The target is an archaeal DUF2071 domain-containing protein.

Target sequence: MNVLRMQWRDALFAHWPVDPDVVAAALPAGLDVATYDGDAWLGVVGFVMSDIRPRGSPVGLSFPELNLRTYVTRPGSDEHGVYFFSLDADDRLGVSVARTVFELPYYRAEIRVTREDHDGTPELSMRSRRDHAGVAPARFEASYRPTGEQFTPESGTLEAFLTENYRFYTAGDGKLYYGDIEHPPWPLQEGKAEIESNTLFAAGGFDEPAGTPLVHYSPGTEVSAGPLRRA

Starting minibinder sequence: MSEEERRREEERREDLKRLIRIIKELIKIRDYAVKTYNGNDKSGSELKPDEDGKLEYTKEKNSDESIIIFAELLIKVLILDFKERR

Predicted starting complex, target first:
């Protein structure tokens, strides 16, 4: 049963290919790294969480979010999922609920998101500063924009591997949990990002990946989330 | 009783313990919000132009009522979900 409804708007997907062994070393027991053409992928994904609400609620919360993630499977399964190393959010209530209800590594951050339109093409700026007691600080500053026409990711492609994710895994108290999410396929565009500052990898215990990221943009989608389940 | 049935009963019992813990924490969040938020608090995704026509997602403070309603309805939905699983 879905317990939350929300929208994710003006999304940045920035991804770097990395050695699968690097990612595998950072995963909890019970998860294998998922690869595409022999690479693991680290993702920095930012968006505005819009109107997240319990099912049937007349009220919701909205805030920017910025997460660091990778893609995983369960041993003996080809079921694709996301594992979050960190999720920064500019909402104290949202952080508390997500940590309590979903066992997700949410941290408080100050995040500003701005948008300019240039001849009908948006350009977004995201500036984030993690400020959570007892947790390593992190910064991310980037502008991003779409550069191509909108498309729907096709099954079997890299963009689908990186964006068409319908389950997340998380660990707490020596146990593995999962949550299912539902959304239509992302309306996706190729994108470009200018990253002025990014310490998310260092804060997560990773060396900075080489090269420039593969970038996608989405204007957004509607999302529903189920409750956390034992994996 | 089969071993699978016993395992499912143990898991249901642990799931209930977790649900009770979550409800207690959500009640604490609600009570803290009532105690400390006597003014308007905002969280927003509204875009408003600045002097240069640049749009910014506005972070607005949530009202005390919104925080209370959110927590109480989330508790209700989680309880309903647990009941429907049994």
């Amino acid at each position: 049963m879905n317990v939350l409804r929300m929208q994710w708007r003006d999304a940045l997907f920035a991804h770097w290919p990395v050695d699968p062994d690097v990612v595998a070393a950072a995963l909890p027991a019970g998860l294998d790294v998922a690869t595409y053409d022999g690479d693991a992928w680290l993702g920095v994904v930012g968006f505005v969480m819009s109107d997240i609400r319990p099912r049937g609620s007349p009220v919701g919360l909205s805030f920017p979010e910025l997460n660091l993630r990778t893609y995983v499977t369960r041993p003996g399964s080809d079921e694709h999922g996301v594992y979050f190393f960190s999720l920064d959010a500019d909402d104290r209530l949202g952080v508390s609920v997500a940590r309590t209800v979903f066992e997700l590594p949410y941290y408080r951050a100050e995040i500003r998101v701005t948008r300019e339109d240039h001849d009908g093409t948006p350009e977004l700026s995201m500036r984030s500063r993690r400020d959570h007691a007892g947790v390593a600080p992190a910064r991310f500053e980037a502008s991003y924009r779409p550069t191509g026409e909108q498309f729907t990711p096709e099954s079997g492609t890299l963009e689908a591997f990186l964006t068409e994710n319908y389950r997340f895994y998380t660990a707490g108290d020596g146990k593995l949990y999962y949550g299912d999410i539902e959304h239509p396929p992302w309306p996706l565009q190729e994108g470009k990002a200018e990253i002025e500052s990014n310490t998310l990898f260092a804060a997560g215990g990773f060396d900075e990946p080489a090269g420039t990221p593969l970038v996608h943009y989405s204007p957004g989608t509607e999302v529903s989330a189920g409750p956390l389940r034992r994996a | 009783m089969s071993e699978e049935e016993r395992r499912r009963e143990e898991e249901r019992r642990e799931d209930l313990k977790r649900l009770i813990r979550i409800i207690k924490e959500l009640i604490k969040i609600r009570d803290y919000a009532v105690k400390t938020y006597n003014g308007n608090d905002k969280s927003g995704s509204e875009l408003k132009p600045d002097e240069d026509g640049k749009l910014e997602y506005t972070k607005e403070k949530n009202s005390d009522e919104s925080i209370i309603i959110f927590a109480e309805l989330l508790i209700k939905v989680l309880i309903l979900d647990f009941k429907e699983r049994r």

All structures and outcomes here are computed predictions, and none has been checked by experiment.

## Candidate 1: D41Y

The first swap replaced D41, a binder loop residue with no lasting hold on the target. Following D41Y, the complex showed greatly improved predicted binding over the start, and this candidate became the reference, the design to build on and compare against.

The tyrosine lay against target D91 and L93, hydrogen bonding to D91 and to the backbone of R92 and L93. It probably suited this mixed patch by combining a broad nonpolar ring with a polar hydroxyl.

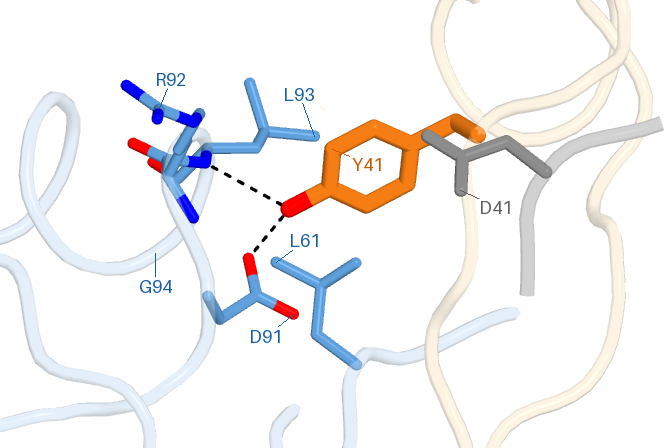
D41Y, with the old side chain in gray, the new one in orange, and target L61, D91, R92 and L93 in blue. Throughout, dashed lines are the polar contacts of just the one model drawn; only those that persist from model to model count as bonds in the text.

## Candidate 2: I22Q and L73W

In the binder, I22 of helix 1 touched target T100 and V101, while L73 of helix 2 touched target S57. The modelled interaction of the I22Q/L73W variant lost strength against the reference.

Q22 hydrogen bonded to the backbone of target V101, while binder R18 lost its own bond there. W73 spread along the target's P54 to P58 loop. A polar group beside valine or an oversized ring could have been costly, but the swaps were not separated.

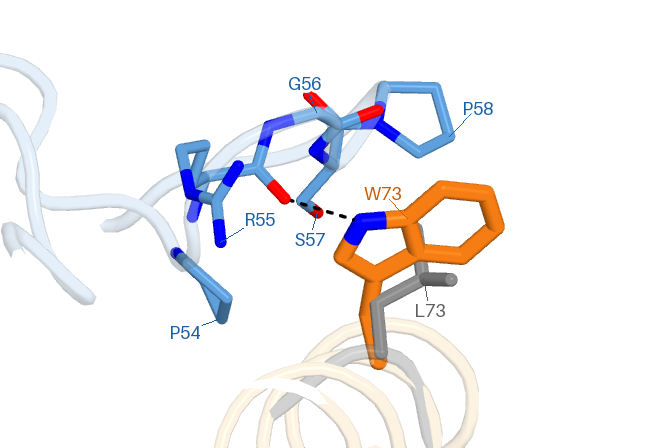
L73W beside target residues P54 to P58.

## Candidate 3: Y57M and I67S

Binder Y57, in strand 2, contacted target V48 and V113 and hydrogen bonded to D10. Binder I67, in helix 2, rested on target L93. The call for this pair: predicted binding was sharply down.

M57 kept the backbone pairing with target V113 but lost the D10 bond, and S67 only grazed target L61 and L93. Losing the tyrosine hydroxyl, the isoleucine's nonpolar bulk, or both probably explained the drop.

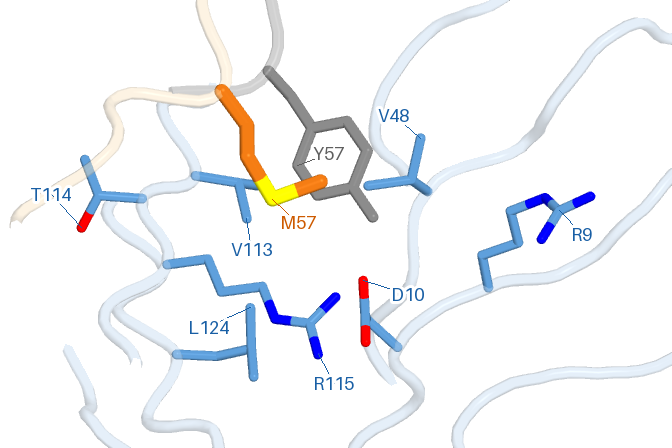
Y57M with target D10, V48, V113 and R115.

## Candidate 4: L26A and L80V

These swaps shortened two binder leucines: L26 in helix 1, which met target V97 and V101, and L80 in helix 2, which met target M1. Following both, the complex showed severely impaired binding in the prediction.

A26 no longer reached the valines, and V80 just brushed target M1 and R55. Lost hydrophobic packing was the likely cause, though neither swap could be blamed alone.

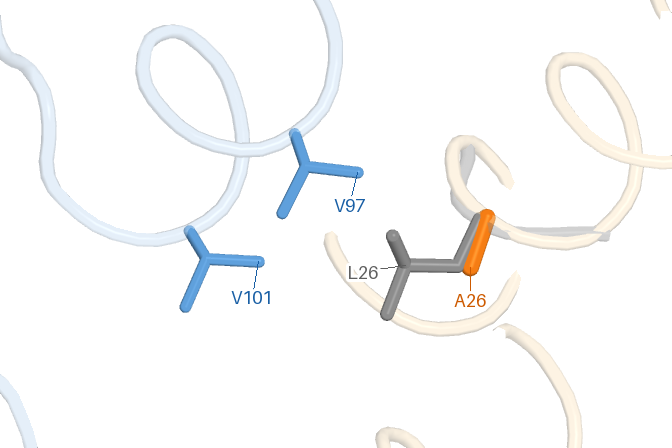
L26A opposite target V97 and V101.

## Candidate 5: A33S

Binder A33, in helix 1, made only glancing contact with target L93. The A33S variant's computed interaction was weaker than the reference's.

Serine made the same faint contact, and binder I29 slipped away from target V97. The contacts offered little explanation, though a hydroxyl may have been a poor neighbor for leucine.

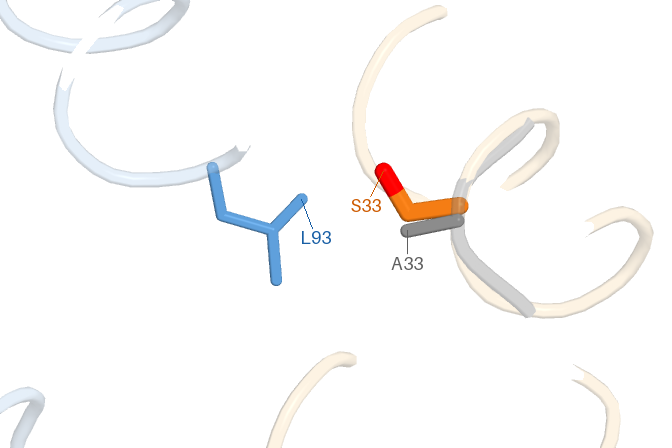
A33S next to target L93.

## Candidate 6: A33F and N62I

Here the same alanine near target L93 became phenylalanine, and binder N62, a loop residue with no consistent target partner, became isoleucine. The prediction for this pair: binding was up. Both swaps joined D41Y in the new reference.

F33 settled against target R92 and L93, whereas I62 only skimmed target L61. Better coverage of the target helix was a plausible reason, but a contribution from N62I could not be excluded.

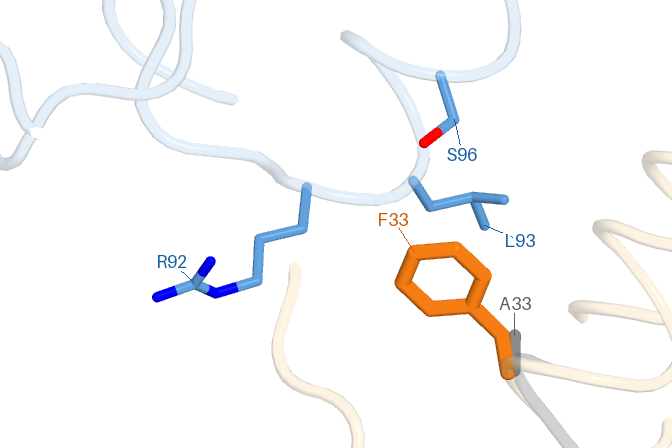
A33F with target R92, L93 and S96.

## Candidate 7: E56I

Binder E56, in strand 2, lay against target T114. Following E56I, the complex showed essentially unchanged predicted binding, and the reference stayed.

Isoleucine met the same threonine, suggesting that this contact did not depend on a negative charge.

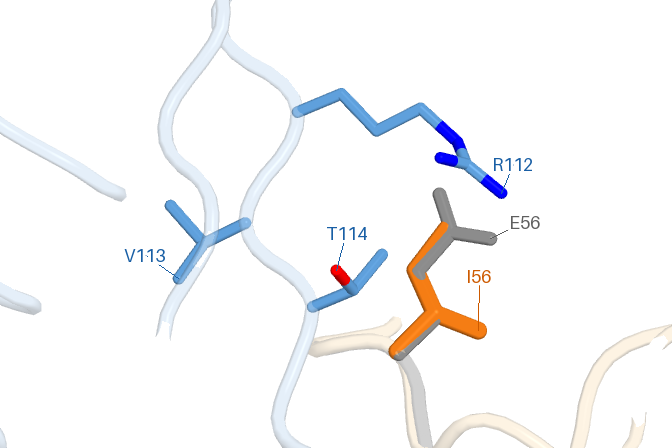
E56I alongside target R112, V113 and T114.

## Candidate 8: R18K

From helix 1, binder R18 formed a salt bridge with target E103 and a hydrogen bond to the backbone of V101. The R18K variant's modelled interaction kept about the strength of the reference.

Lysine retained the salt bridge, gave up the backbone bond and touched target Y177. Preserving the positive charge may have been enough.

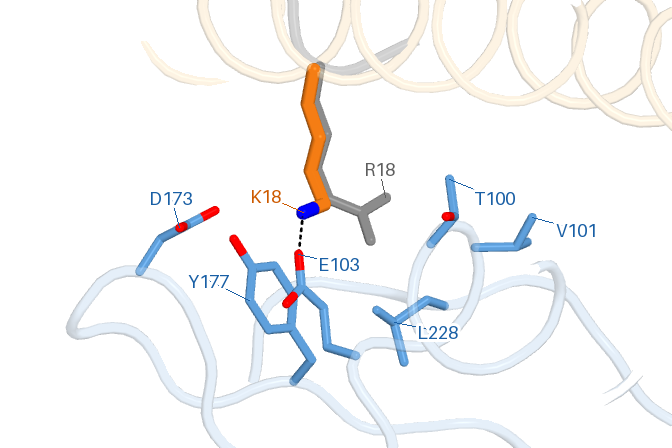
R18K near target V101, E103 and Y177.

## Candidate 9: L73T

In the current reference, binder L73 leaned on target P54 and S57. The call for L73T: predicted binding was flat.

Threonine reached both residues despite being smaller and more polar, so this part of the target loop apparently did not require a large side chain.

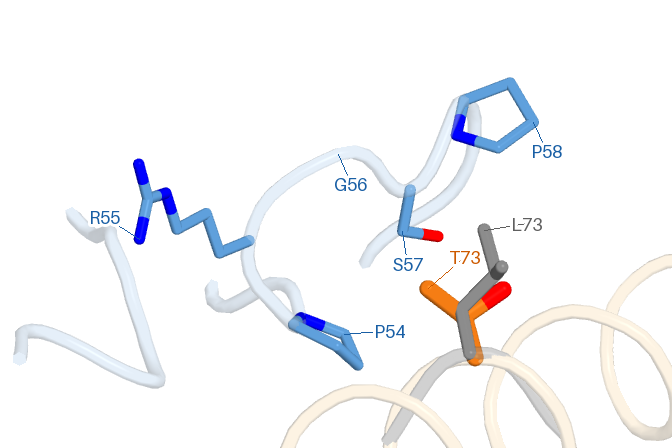
L73T against the target loop from P54 to P58.

## Candidate 10: L78T

Binder L78, in helix 2, touched target V101. Following L78T, computed binding remained about the same.

Threonine lost that contact, while binder L74 picked up target V97 and binder L26 and I29 let go of it. The leucine may have been peripheral, or the shifted packing may have compensated.

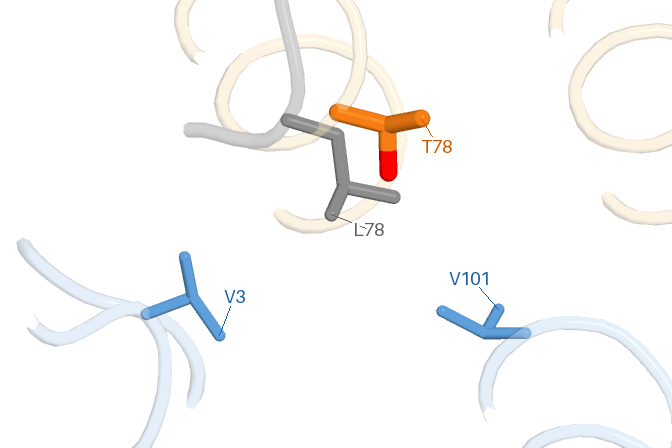
L78T with target V3 and V101.

## Candidate 11: E11R

This swap reversed the charge of binder E11, a helix 1 residue salt bridged to target R230. The variant's predicted interaction roughly matched the reference in strength.

R11 put one positive charge near another, which is normally unfavorable. Target R230 sat near the end of its chain, where flexibility and water might have softened both attraction and repulsion.

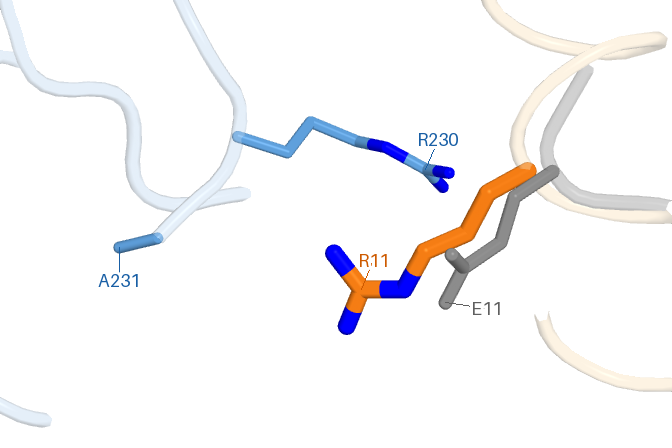
E11R near target R230 and A231.

## Candidate 12: F33Y

Binder F33, which covered target R92 and L93, received a hydroxyl. The computed verdict on F33Y: binding was level, so phenylalanine stayed.

Tyrosine kept both contacts and added a hydrogen bond to the backbone of target R92. That bond may merely have repaid the cost of taking the hydroxyl out of water.

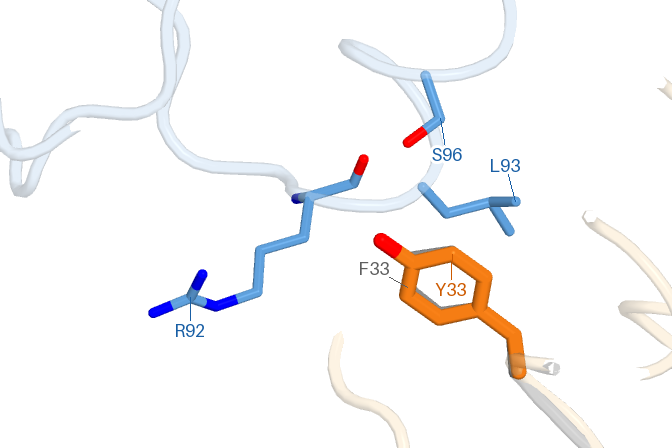
F33Y beside target R92, L93 and S96.

## Candidate 13: D15Q and L26M

Both swaps fell in binder helix 1, where D15 formed a salt bridge with target R230 and L26 contacted target V97 and V101. Following the pair, the complex showed little change in predicted binding.

Q15 lost the bridge, while M26 still reached both valines. Unlike alanine, methionine seemed long enough to stand in for leucine, and pairing with target R230 again looked dispensable.

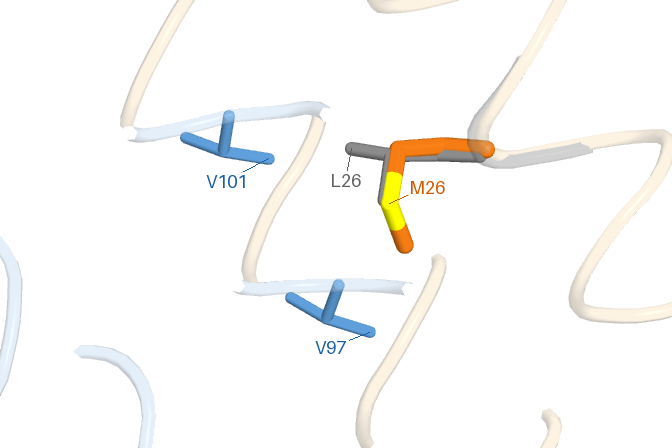
L26M facing target V97 and V101.

## Candidate 14: D50Y

Binder D50, in strand 1, scarcely reached target T114. The D50Y variant's interaction was predicted to be about as strong as the reference's.

The ring made fuller contact with that threonine, but binder K54 lost its salt bridge to target E116. These changes may have offset each other, or both may have been minor.

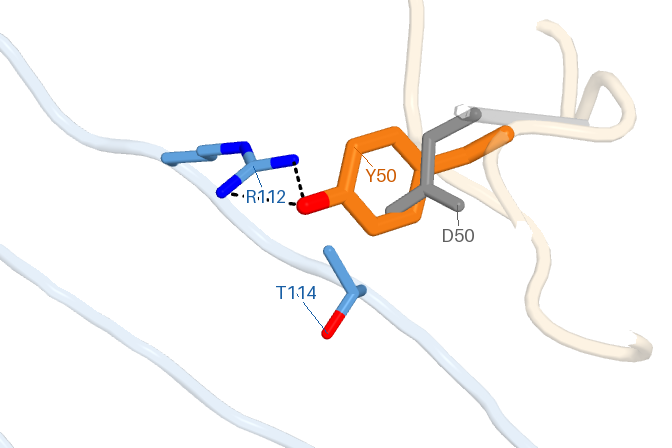
D50Y with target R112 and T114.

## Candidate 15: E14S

In helix 1, binder E14 had only a marginal contact with target R230. The call for E14S: expected binding was flat.

Serine made a similarly faint contact with target K175, consistent with a position on the rim of the interface.

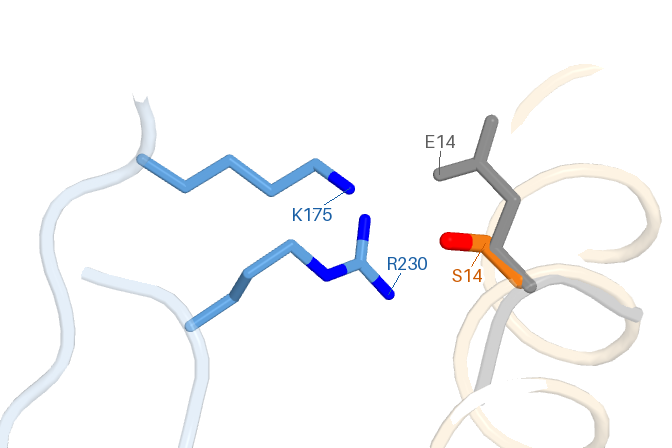
E14S near target K175 and R230.

## Candidate 16: Y41R

Binder Y41 linked its loop to target D91, R92 and L93 through packing and hydrogen bonds. Following Y41R, the complex showed impaired predicted binding, and tyrosine was retained.

Arginine found no stable partner, even with acidic target D91 nearby. A new hydrogen bond from binder Y37 to target R92 did not make up the difference. Since neither aspartate nor arginine engaged this site, the tyrosine's shape and bonding geometry probably mattered more than charge.

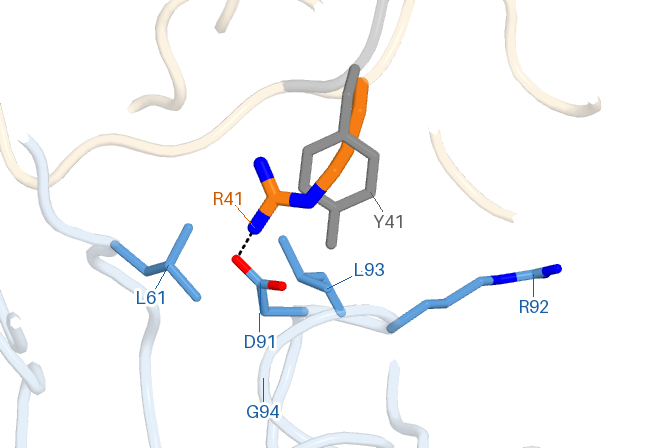
Y41R with target L61, D91, R92 and L93.

## Candidate 17: F33M

This swap exchanged the ring of binder F33, resting on target R92 and L93, for a flexible chain. The modelled interaction of the F33M variant held near the strength of the reference.

Methionine kept the contact with target L93, and binder Y37 hydrogen bonded to target R92. Nonpolar reach toward the leucine seemed to count for more than an aromatic ring.

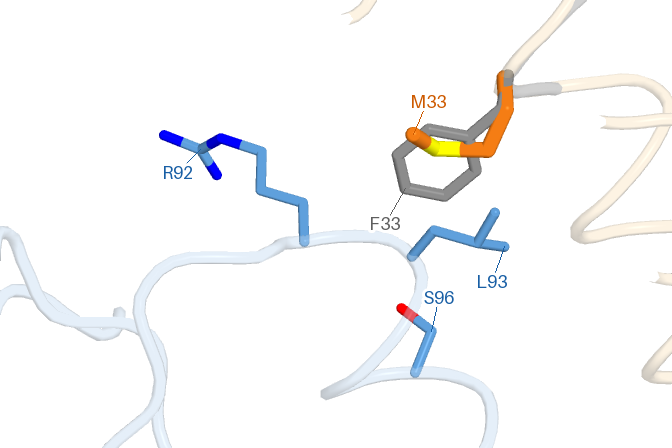
F33M next to target R92, L93 and S96.

## Candidate 18: E14D

Binder E14, just within reach of target R230, was shortened with its charge intact. The prediction for E14D: binding was essentially unmoved.

Aspartate made no persistent target contact. As with serine, there was probably little to lose here.

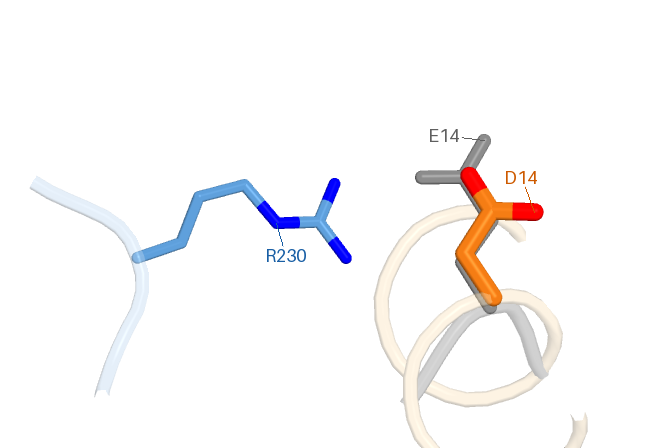
E14D near target R230.

## What this target wants from a binder

Candidate 6 was the best design overall. It carried D41Y, A33F and N62I, and its predicted binding was far better than that of the start.

Final sequence: MSEEERRREEERREDLKRLIRIIKELIKIRDYFVKTYNGNYKSGSELKPDEDGKLEYTKEKISDESIIIFAELLIKVLILDFKERR

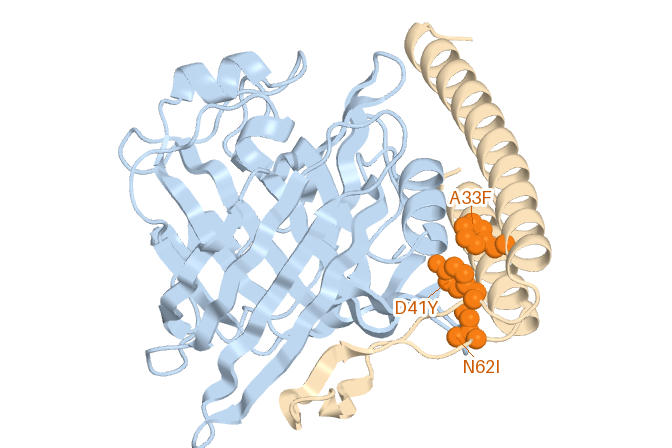
The final complex, with the target in pale blue, the binder in pale orange, and side chains that differ from the start as orange spheres.

The predictions favored good coverage of the target's D91 to V101 stretch. The clearest preference was for tyrosine at binder position 41, where it both packed and hydrogen bonded. Position 33 suited a sizeable, mostly nonpolar side chain reaching target L93, with phenylalanine, tyrosine and methionine faring alike. At position 26, leucine or methionine spanned target V97 and V101.

Paired swaps also argued for keeping binder Y57 against target D10, V48 and V113, along with hydrophobic binder residues I22, I67 and L80, although their individual shares remained unresolved. Either arginine or lysine served at binder position 18, opposite target E103. Binder positions 11, 14, 15, 50, 56 and 78 tolerated the swaps tried, and 73 accepted threonine.

The predictions disfavored aspartate or arginine at binder position 41, serine at 33, and the combinations I22Q/L73W, Y57M/I67S and L26A/L80V. An extra hydrogen bond or contact did not by itself ensure a gain: the favored designs preserved the existing hydrophobic packing and extended it around target L93.